The target is a galectin-4-like protein from Dendropsophus ebraccatus.

Target sequence: MMAKNHKSDQQEKTSPEAAMTLYASKGPYEAIFAANFGVYQSVTIIGHIPEDSNGLTVNLIKSKTCEIYHHLRIRLDENRTVRNSYLNGSWGIENWDTPVTGFERGKDFMMEIKNEGAGVSVYGNGIFSFSFNHRKPFNEIDTVQLSGDCKFYSLQF

Starting nanobody, numbered sequentially along its chain: EVQLVESGGGLVQTGGSLRLSCTASGSISRIYEMGWYRQVPGTQYELVAGITNGGQIKYEDSVKGRFTISRDNAKNTLYLQMNSLKPEDTGMYYCAGRLSPRDDSSWGQGTQVTVSS

Here is the predicted structure of the unmutated complex.
């Protein structure tokens, strides 16, 4: 079905809003953006974090090269968020923050990854968690990957 | 999976020093990131210091200038030199490490540090 629902009421370029119902499982899941990951667009992930979860990972990638432009990881066992890139065959300098904000064991979560132009901002249940600057042009990002010790219910972008 | 064993904890007075050691089962130079974490039982772990195989180092703000993380690849050992210890540094100290940025960490058994007034 090609015709599309629009999530936003702004001028839509007829591209449908992409939304996926997931199987309430740990993944991994992968989805391709219907359009480029543009400024002020978001990836929204809904799921549940079990009581014993070590966390979750979201990768924003360029699929043709398998480069990871944003490796975004919530490490609940370490009580920190970490982010890095895998570009030109190597990992870059890792950024991290502690403590984890916005994500809690035993609770449902809504994770939003918003492109701010200079980088992404990540929110958990509406609470700012961390940011990460773009290290390569964000218009080359075409795919989102999900994995981790959580149940994923939906992915929207 | 990496096996990690900590040692060097103990009881020390305020202002004293300890050096923690963490020995790895495989080559430490192949471990992407190692770090020291501390915990009072029943609380969340707190990153104290981390070091990557490329030499990037990070410290928790409360230990900057007092603690020094280092590694010796020849001895397969990670160190934490702890100077000017305070009672609030008391806790169980764990070594943790991961083979790549996408891997989960392996954890040691921990070593107790107790700082008395």
């Amino acid at each position: 079905m090609m015709a599309k629902n629009h999530k936003s009421d702004q001028q839509e370029k007829t591209s449908p809003e992409a939304a996926m119902t997931l199987y309430a499982s740990k993944g991994p899941y992968e989805a391709i953006f219907a359009a480029n990951f543009g400024v002020y667009q978001s990836v929204t992930i809904i799921g549940h974090i079990p009581e014993d979860s070590n966390g979750l990972t979201v990768n924003l990638i360029k699929s043709k090269t398998c480069e990871i432009y944003h490796h975004l990881r919530i490490r609940l066992d370490e009580n920190r968020t970490v982010r890095n890139s895998y570009l030109n065959g190597s990992w870059g300098i890792e950024n991290w923050d502690t403590p984890v904000t916005g994500f809690e064991r035993g609770k449902d979560f809504m994770m939003e990854i918003k492109n701010e132009g200079a980088g992404v901002s990540v929110y958990g249940n509406g609470i700012f968690s961390f940011s990460f600057n773009h290290r390569k042009p964000f218009n080359e990002i075409d795919t989102v990957q999900l994995s981790g010790d959580c149940k994923f219910y939906s992915l929207q972008f | 999976e990496v096996q990690l064993v900590e040692s060097g904890g103990g009881l020390v007075q305020t202002g004293g020093s300890l050096r923690l050691s963490c020995t790895a089962s495989g080559s430490i130079s192949r471990i992407y990131e190692m770090g020291w974490y501390r915990q009072v039982p029943g609380t969340q772990y707190e990153l104290v210091a981390g070091i990557t195989n490329g030499g990037q180092i990070k410290y928790e703000d409360s230990v900057k200038g007092r603690f020094t993380i280092s590694r010796d690849n020849a001895k397969n050992t990670l160190y934490l030199q702890m100077n000017s210890l305070k009672p609030e540094d008391t806790g169980m100290y764990y070594c943790a490490g991961r083979l790549s940025p996408r891997d989960d960490s392996s954890w040691g058994q921990g070593t107790q540090v107790t700082v008395s007034s």

All structures and outcomes here are computed rather than measured, so real binding may differ.

What does G54D do in the binder's CDR2 loop?

Result: The swap is predicted to be advantageous, and this variant becomes the template, the design that further swaps build on. Neither glycine nor aspartate keeps a steady contact with the target. Elsewhere, binder Y32 settles against target E94, while hydrogen bonds from binder Y37 to target E78 and from the binder's D103 backbone to target R73 disappear. These shifts don't clearly explain the gain.

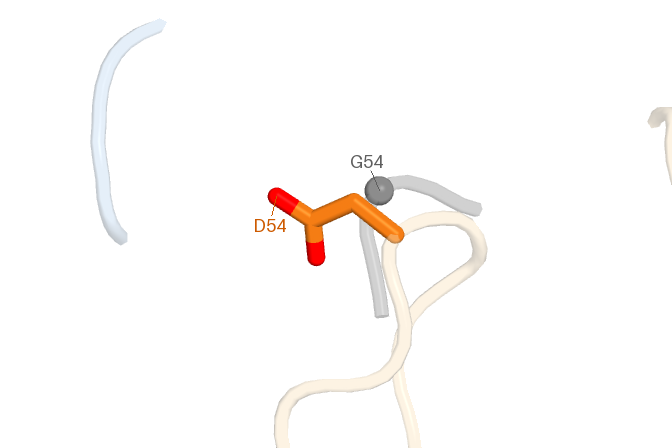
G54D, with the old side chain gray and the new one orange; target residues, blue in close-ups, are too distant to appear here. Throughout, dashed lines are the polar contacts of just the one model drawn; a bond that most other predictions lack is treated as absent in the text.

How does R98H fare in the binder's CDR3?

Result: It is predicted to be very damaging. Binder R98 forms a salt bridge with target E94 and lies against target R75, despite the nearby positive charges of target R75 and R80. With histidine, no reliable binding arrangement emerges, perhaps because this shorter, mostly neutral side chain cannot maintain the bridge.

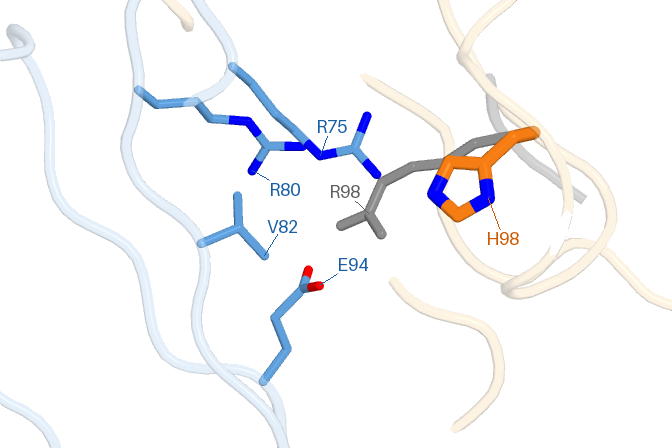
R98H overlaid on the template's pose, with target R75, R80, V82 and E94.

What about S105K, further along CDR3?

Result: This swap, too, is predicted to be highly damaging. Binder S105 hydrogen-bonds to target E78. Lysine might seem a natural partner for glutamate, but the binder's placement becomes uncertain, suggesting that a long side chain fits poorly here.

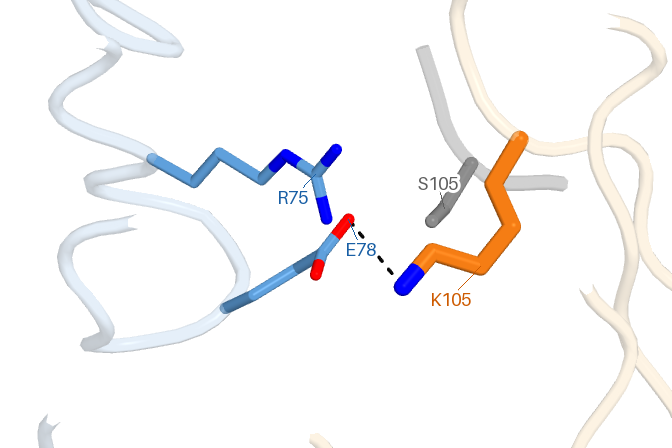
S105K beside target R75 and E78.

What happens when the binder takes P101R and R102Y together?

Result: The pair is predicted to be severely damaging. Both original residues rest against target W91, and their backbones hydrogen-bond to target R75 and R73, respectively. The variant has no dependable docking position. Losing proline's rigidity or adding a bulky ring could each disturb the loop.

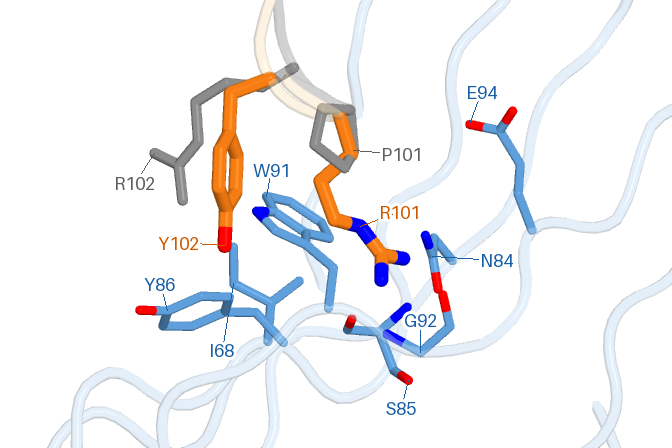
P101R and R102Y on the template's pose, with target residues including N84, W91 and E94.

And R102Y alone?

Result: By itself, it is still predicted to be very damaging. The complex is again uncertain, so this swap is enough to cause trouble with binder P101 intact. A rigid aromatic ring may not fit beside target W91 as flexible arginine does.

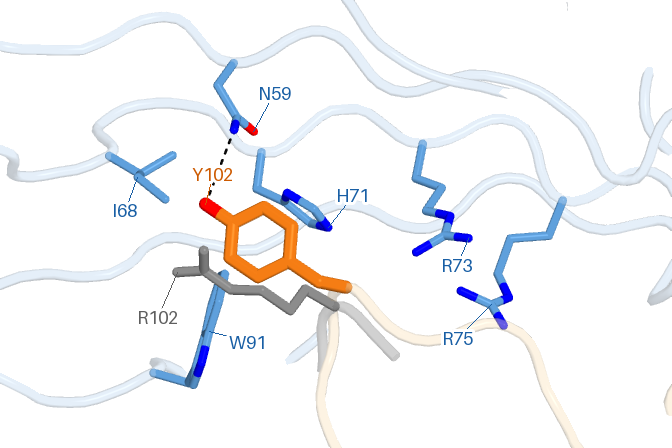
R102Y among target residues including H71, R73 and W91.

What comes of pairing Y32R in the binder's CDR1 with D104S in CDR3?

Result: The combination is predicted to be strongly damaging. In the template, binder Y32 touches target E94 and binder D104 forms a salt bridge with target R73. The variant cannot be placed reliably. Removing a negative charge and adding a positive one may suit this arginine-rich surface poorly, though neither swap can be singled out.

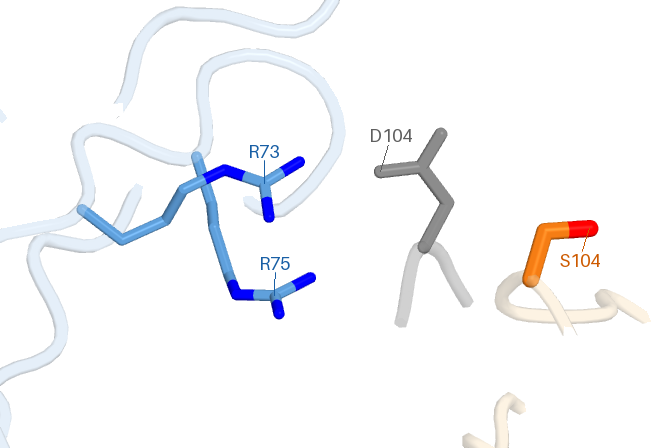
D104S on the template's pose, near target R73 and R75.

How does the binder respond to Q56F with P101L?

Result: These swaps are predicted to be very damaging. Binder Q56 in CDR2 lies against target I93, and binder P101 against target W91. Larger hydrophobic replacements leave no convincing complex. Proline may hold CDR3 in shape, but the phenylalanine could also be responsible.

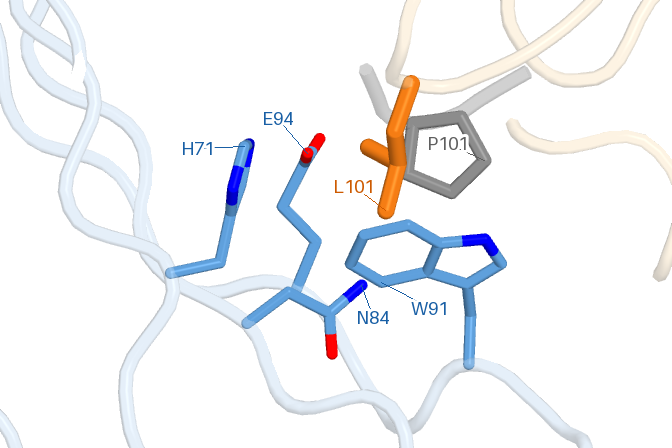
P101L on the template's pose, with target H71, N84, W91 and E94.

What if the binder's S105 loses its hydroxyl through S105A?

Result: This small change is predicted to be severely damaging. Alanine cannot make serine's hydrogen bond to target E78, and the docking becomes uncertain. Since alanine adds no bulk, the hydroxyl itself probably matters.

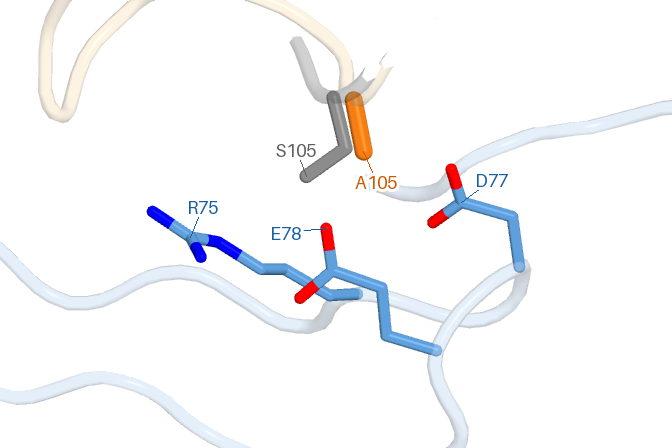
S105A with target R75, D77 and E78.

How does S105T compare at the same position?

Result: Threonine is predicted to be damaging, though less so than alanine or lysine. It keeps the hydrogen bond to target E78, presses against that residue and also bonds to target R75. Binder Y37 gains a hydrogen bond and binder R98 a salt bridge to target E78, while binder Y32 leaves target E94. The hydroxyl seems to preserve the arrangement, but the added contacts don't explain why serine does better.

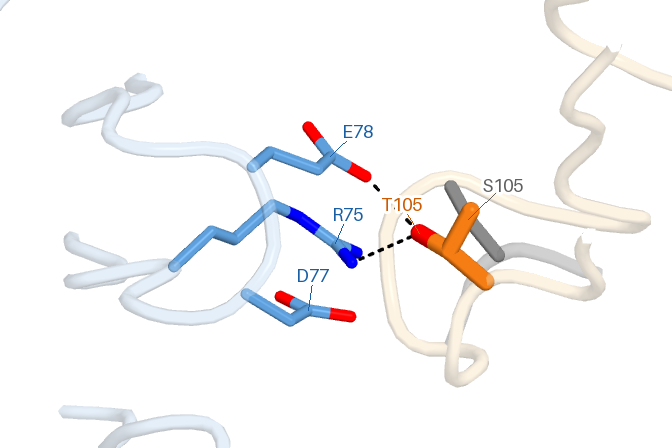
S105T with target R75, D77 and E78.

What does D103S do in the binder's CDR3?

Result: It is predicted to be advantageous and joins G54D in the template. Serine keeps aspartate's backbone hydrogen bond to target R75, while binder Y32 loses its contact with target E94. The aspartate had no salt bridge, which may make its charge dispensable, but the contacts offer no clear reason for the improvement.

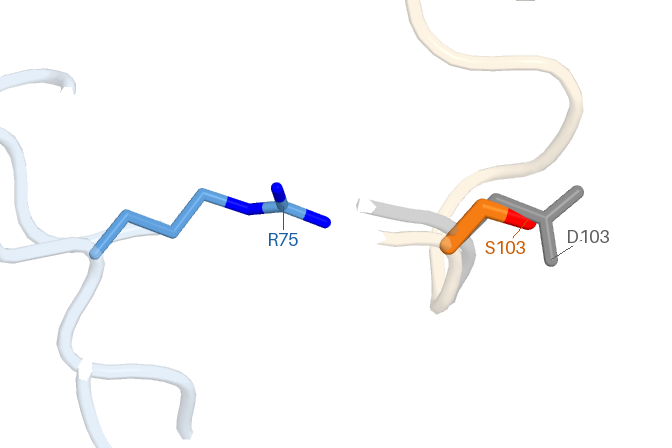
D103S next to target R75.

What about K58Y in the binder's CDR2?

Result: The swap is predicted to be highly damaging. Binder K58 lies against target W96. Tyrosine could in principle pack against tryptophan too, yet the variant finds no reliable position, and the contacts don't reveal why.

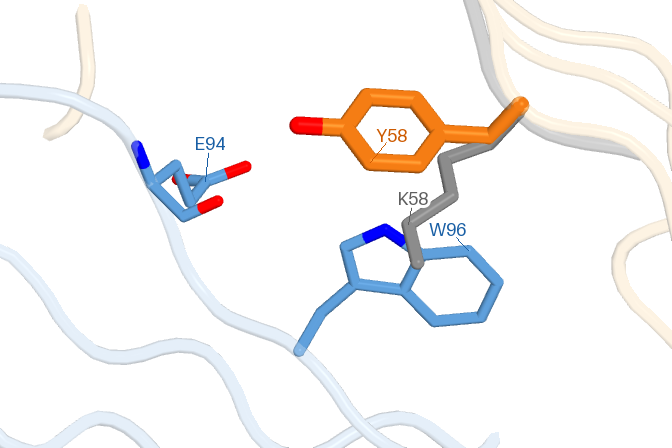
K58Y on the template's pose, with target E94 and W96.

How does R102L play out in the binder?

Result: Leucine is predicted to be damaging. It retains arginine's packing against target W91 and the backbone hydrogen bond to target R73. Binder Y32 regains target E94, and binder E33 and T52 meet target W96, but binder R98 stops resting against target R75. That rearrangement may be costly, although the cause is unclear.

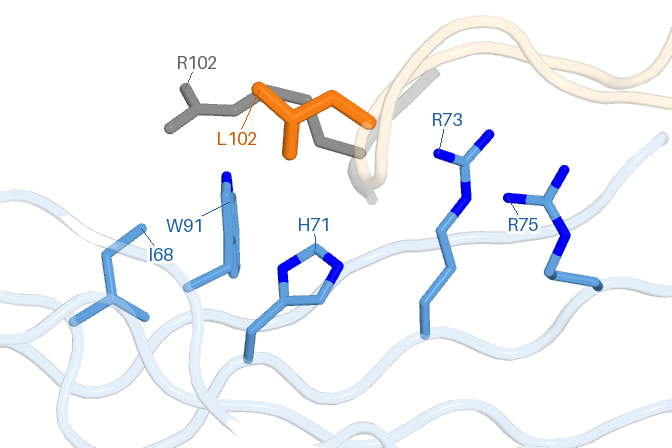
R102L among target residues including H71, R73 and W91.

What follows from combining R98P and S105H in CDR3?

Result: Together they are predicted to be very damaging. The binder gives up the side chains that form a salt bridge to target E94 and a hydrogen bond to target E78, and no trustworthy complex emerges. Both positions were sensitive to single swaps, so either could be responsible.

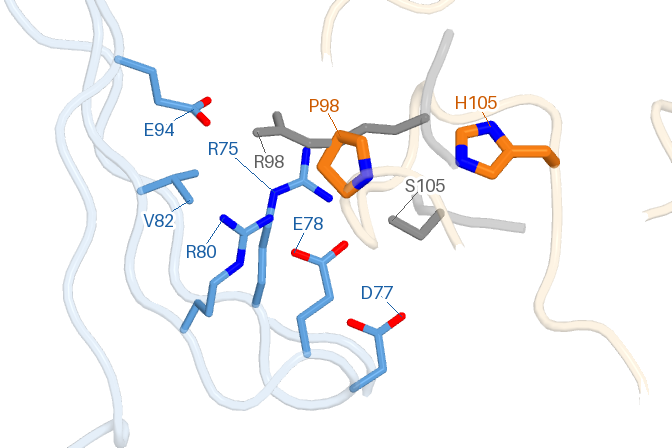
R98P and S105H on the template's pose, with target residues including R75, E78 and E94.

What if the binder carries E33Q in CDR1 along with K58G?

Result: This variant's swaps are predicted to be strongly damaging. Binder E33 sits near the like charges of target E78 and E94 but forms a salt bridge with target R80. Glutamine removes that attraction along with any repulsion, while glycine removes the side chain touching target W96. Either loss might explain the uncertain docking.

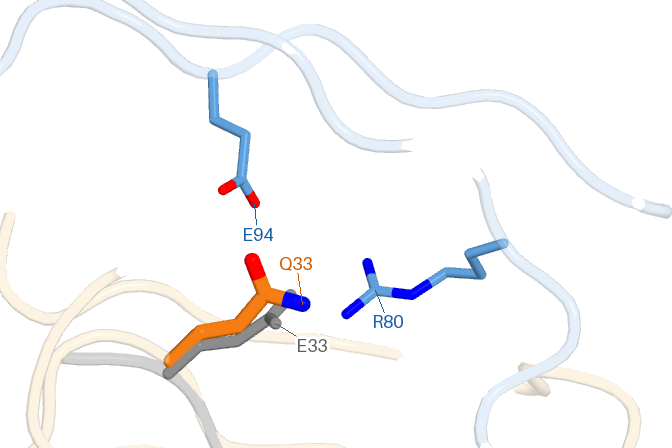
E33Q on the template's pose, near target R80 and E94.

How does S100R affect the binder's CDR3?

Result: It is predicted to be severely damaging. Binder S100 has no lasting target contact, yet arginine leaves the complex poorly defined. With no direct contact to explain this, a changed loop shape or repulsion from the target's arginines is only a guess.

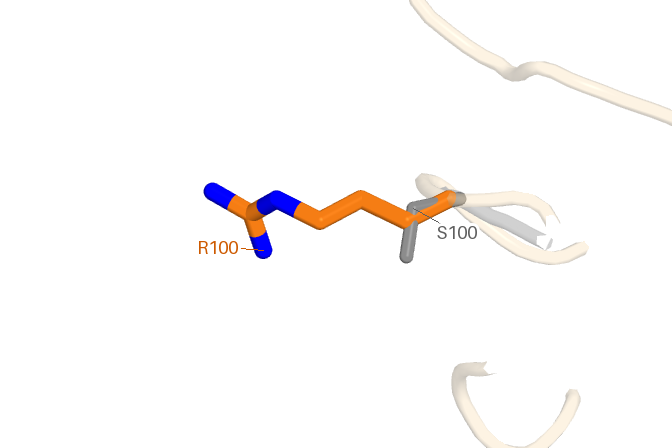
S100R on the template's pose, with no target residue near enough to draw.

What happens when the binder combines K58Y with R102I?

Result: The pair is predicted to be advantageous, and both swaps enter the template. Binder Y58 lies against target W96, as lysine did. Binder I102 keeps the contact with target W91 and the backbone bond to target R73, and now also touches target H71. Binder Y37 and L47 lose their contacts with target R80.

K58Y alone fared very badly on the same template, so R102I makes the difference when Y58 is present. Isoleucine branches closer to the backbone than leucine, which may help it fit against target H71, but it is untested without Y58.

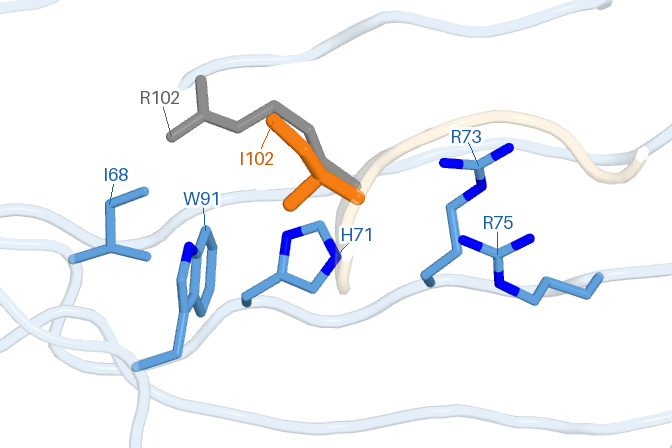
R102I among target I68, H71, R73, R75 and W91.

This variant is the best overall. It carries G54D, K58Y, R102I and D103S, which together are predicted to be highly advantageous over the starting design, with a confidently modelled interface.

Final sequence: EVQLVESGGGLVQTGGSLRLSCTASGSISRIYEMGWYRQVPGTQYELVAGITNDGQIYYEDSVKGRFTISRDNAKNTLYLQMNSLKPEDTGMYYCAGRLSPISDSSWGQGTQVTVSS

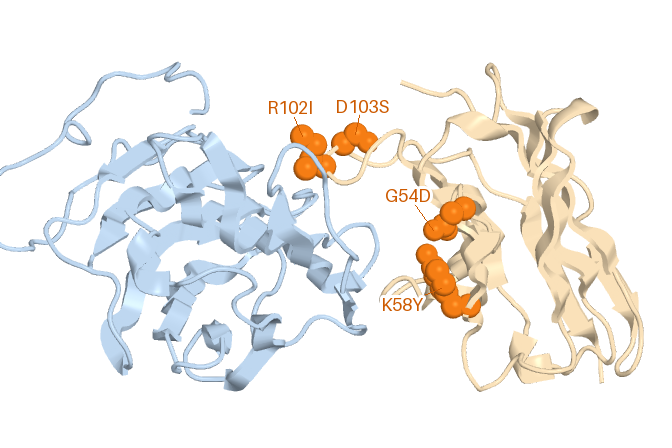
The whole final complex, with the target pale blue, the binder pale orange and the side chains changed from the start as orange spheres.

What does this target want from a binder? The predictions favor a CDR3 whose backbone, at positions 101 to 103, hydrogen-bonds to target R73 and R75. Single swaps support arginine at binder position 98, paired with target E94, serine at 105 for target E78, and serine over aspartate at 103. Binder P101 against target W91, and the salt bridges from binder E33 to target R80 and binder D104 to target R73, also look worth keeping, though these residues were only changed alongside others.

The binder's framework contributes as well, with Y37, Q44, Y45 and W107 meeting the target's D77 to N79 loop, and L47 touching target W96. For further packing, the predictions favor isoleucine at binder position 102, against target H71 and W91, combined with tyrosine at 58, against target W96.

They disfavor that tyrosine swap on its own, as well as tyrosine or leucine at binder position 102, histidine at 98, arginine at 100, and even changes as modest as alanine or threonine at 105.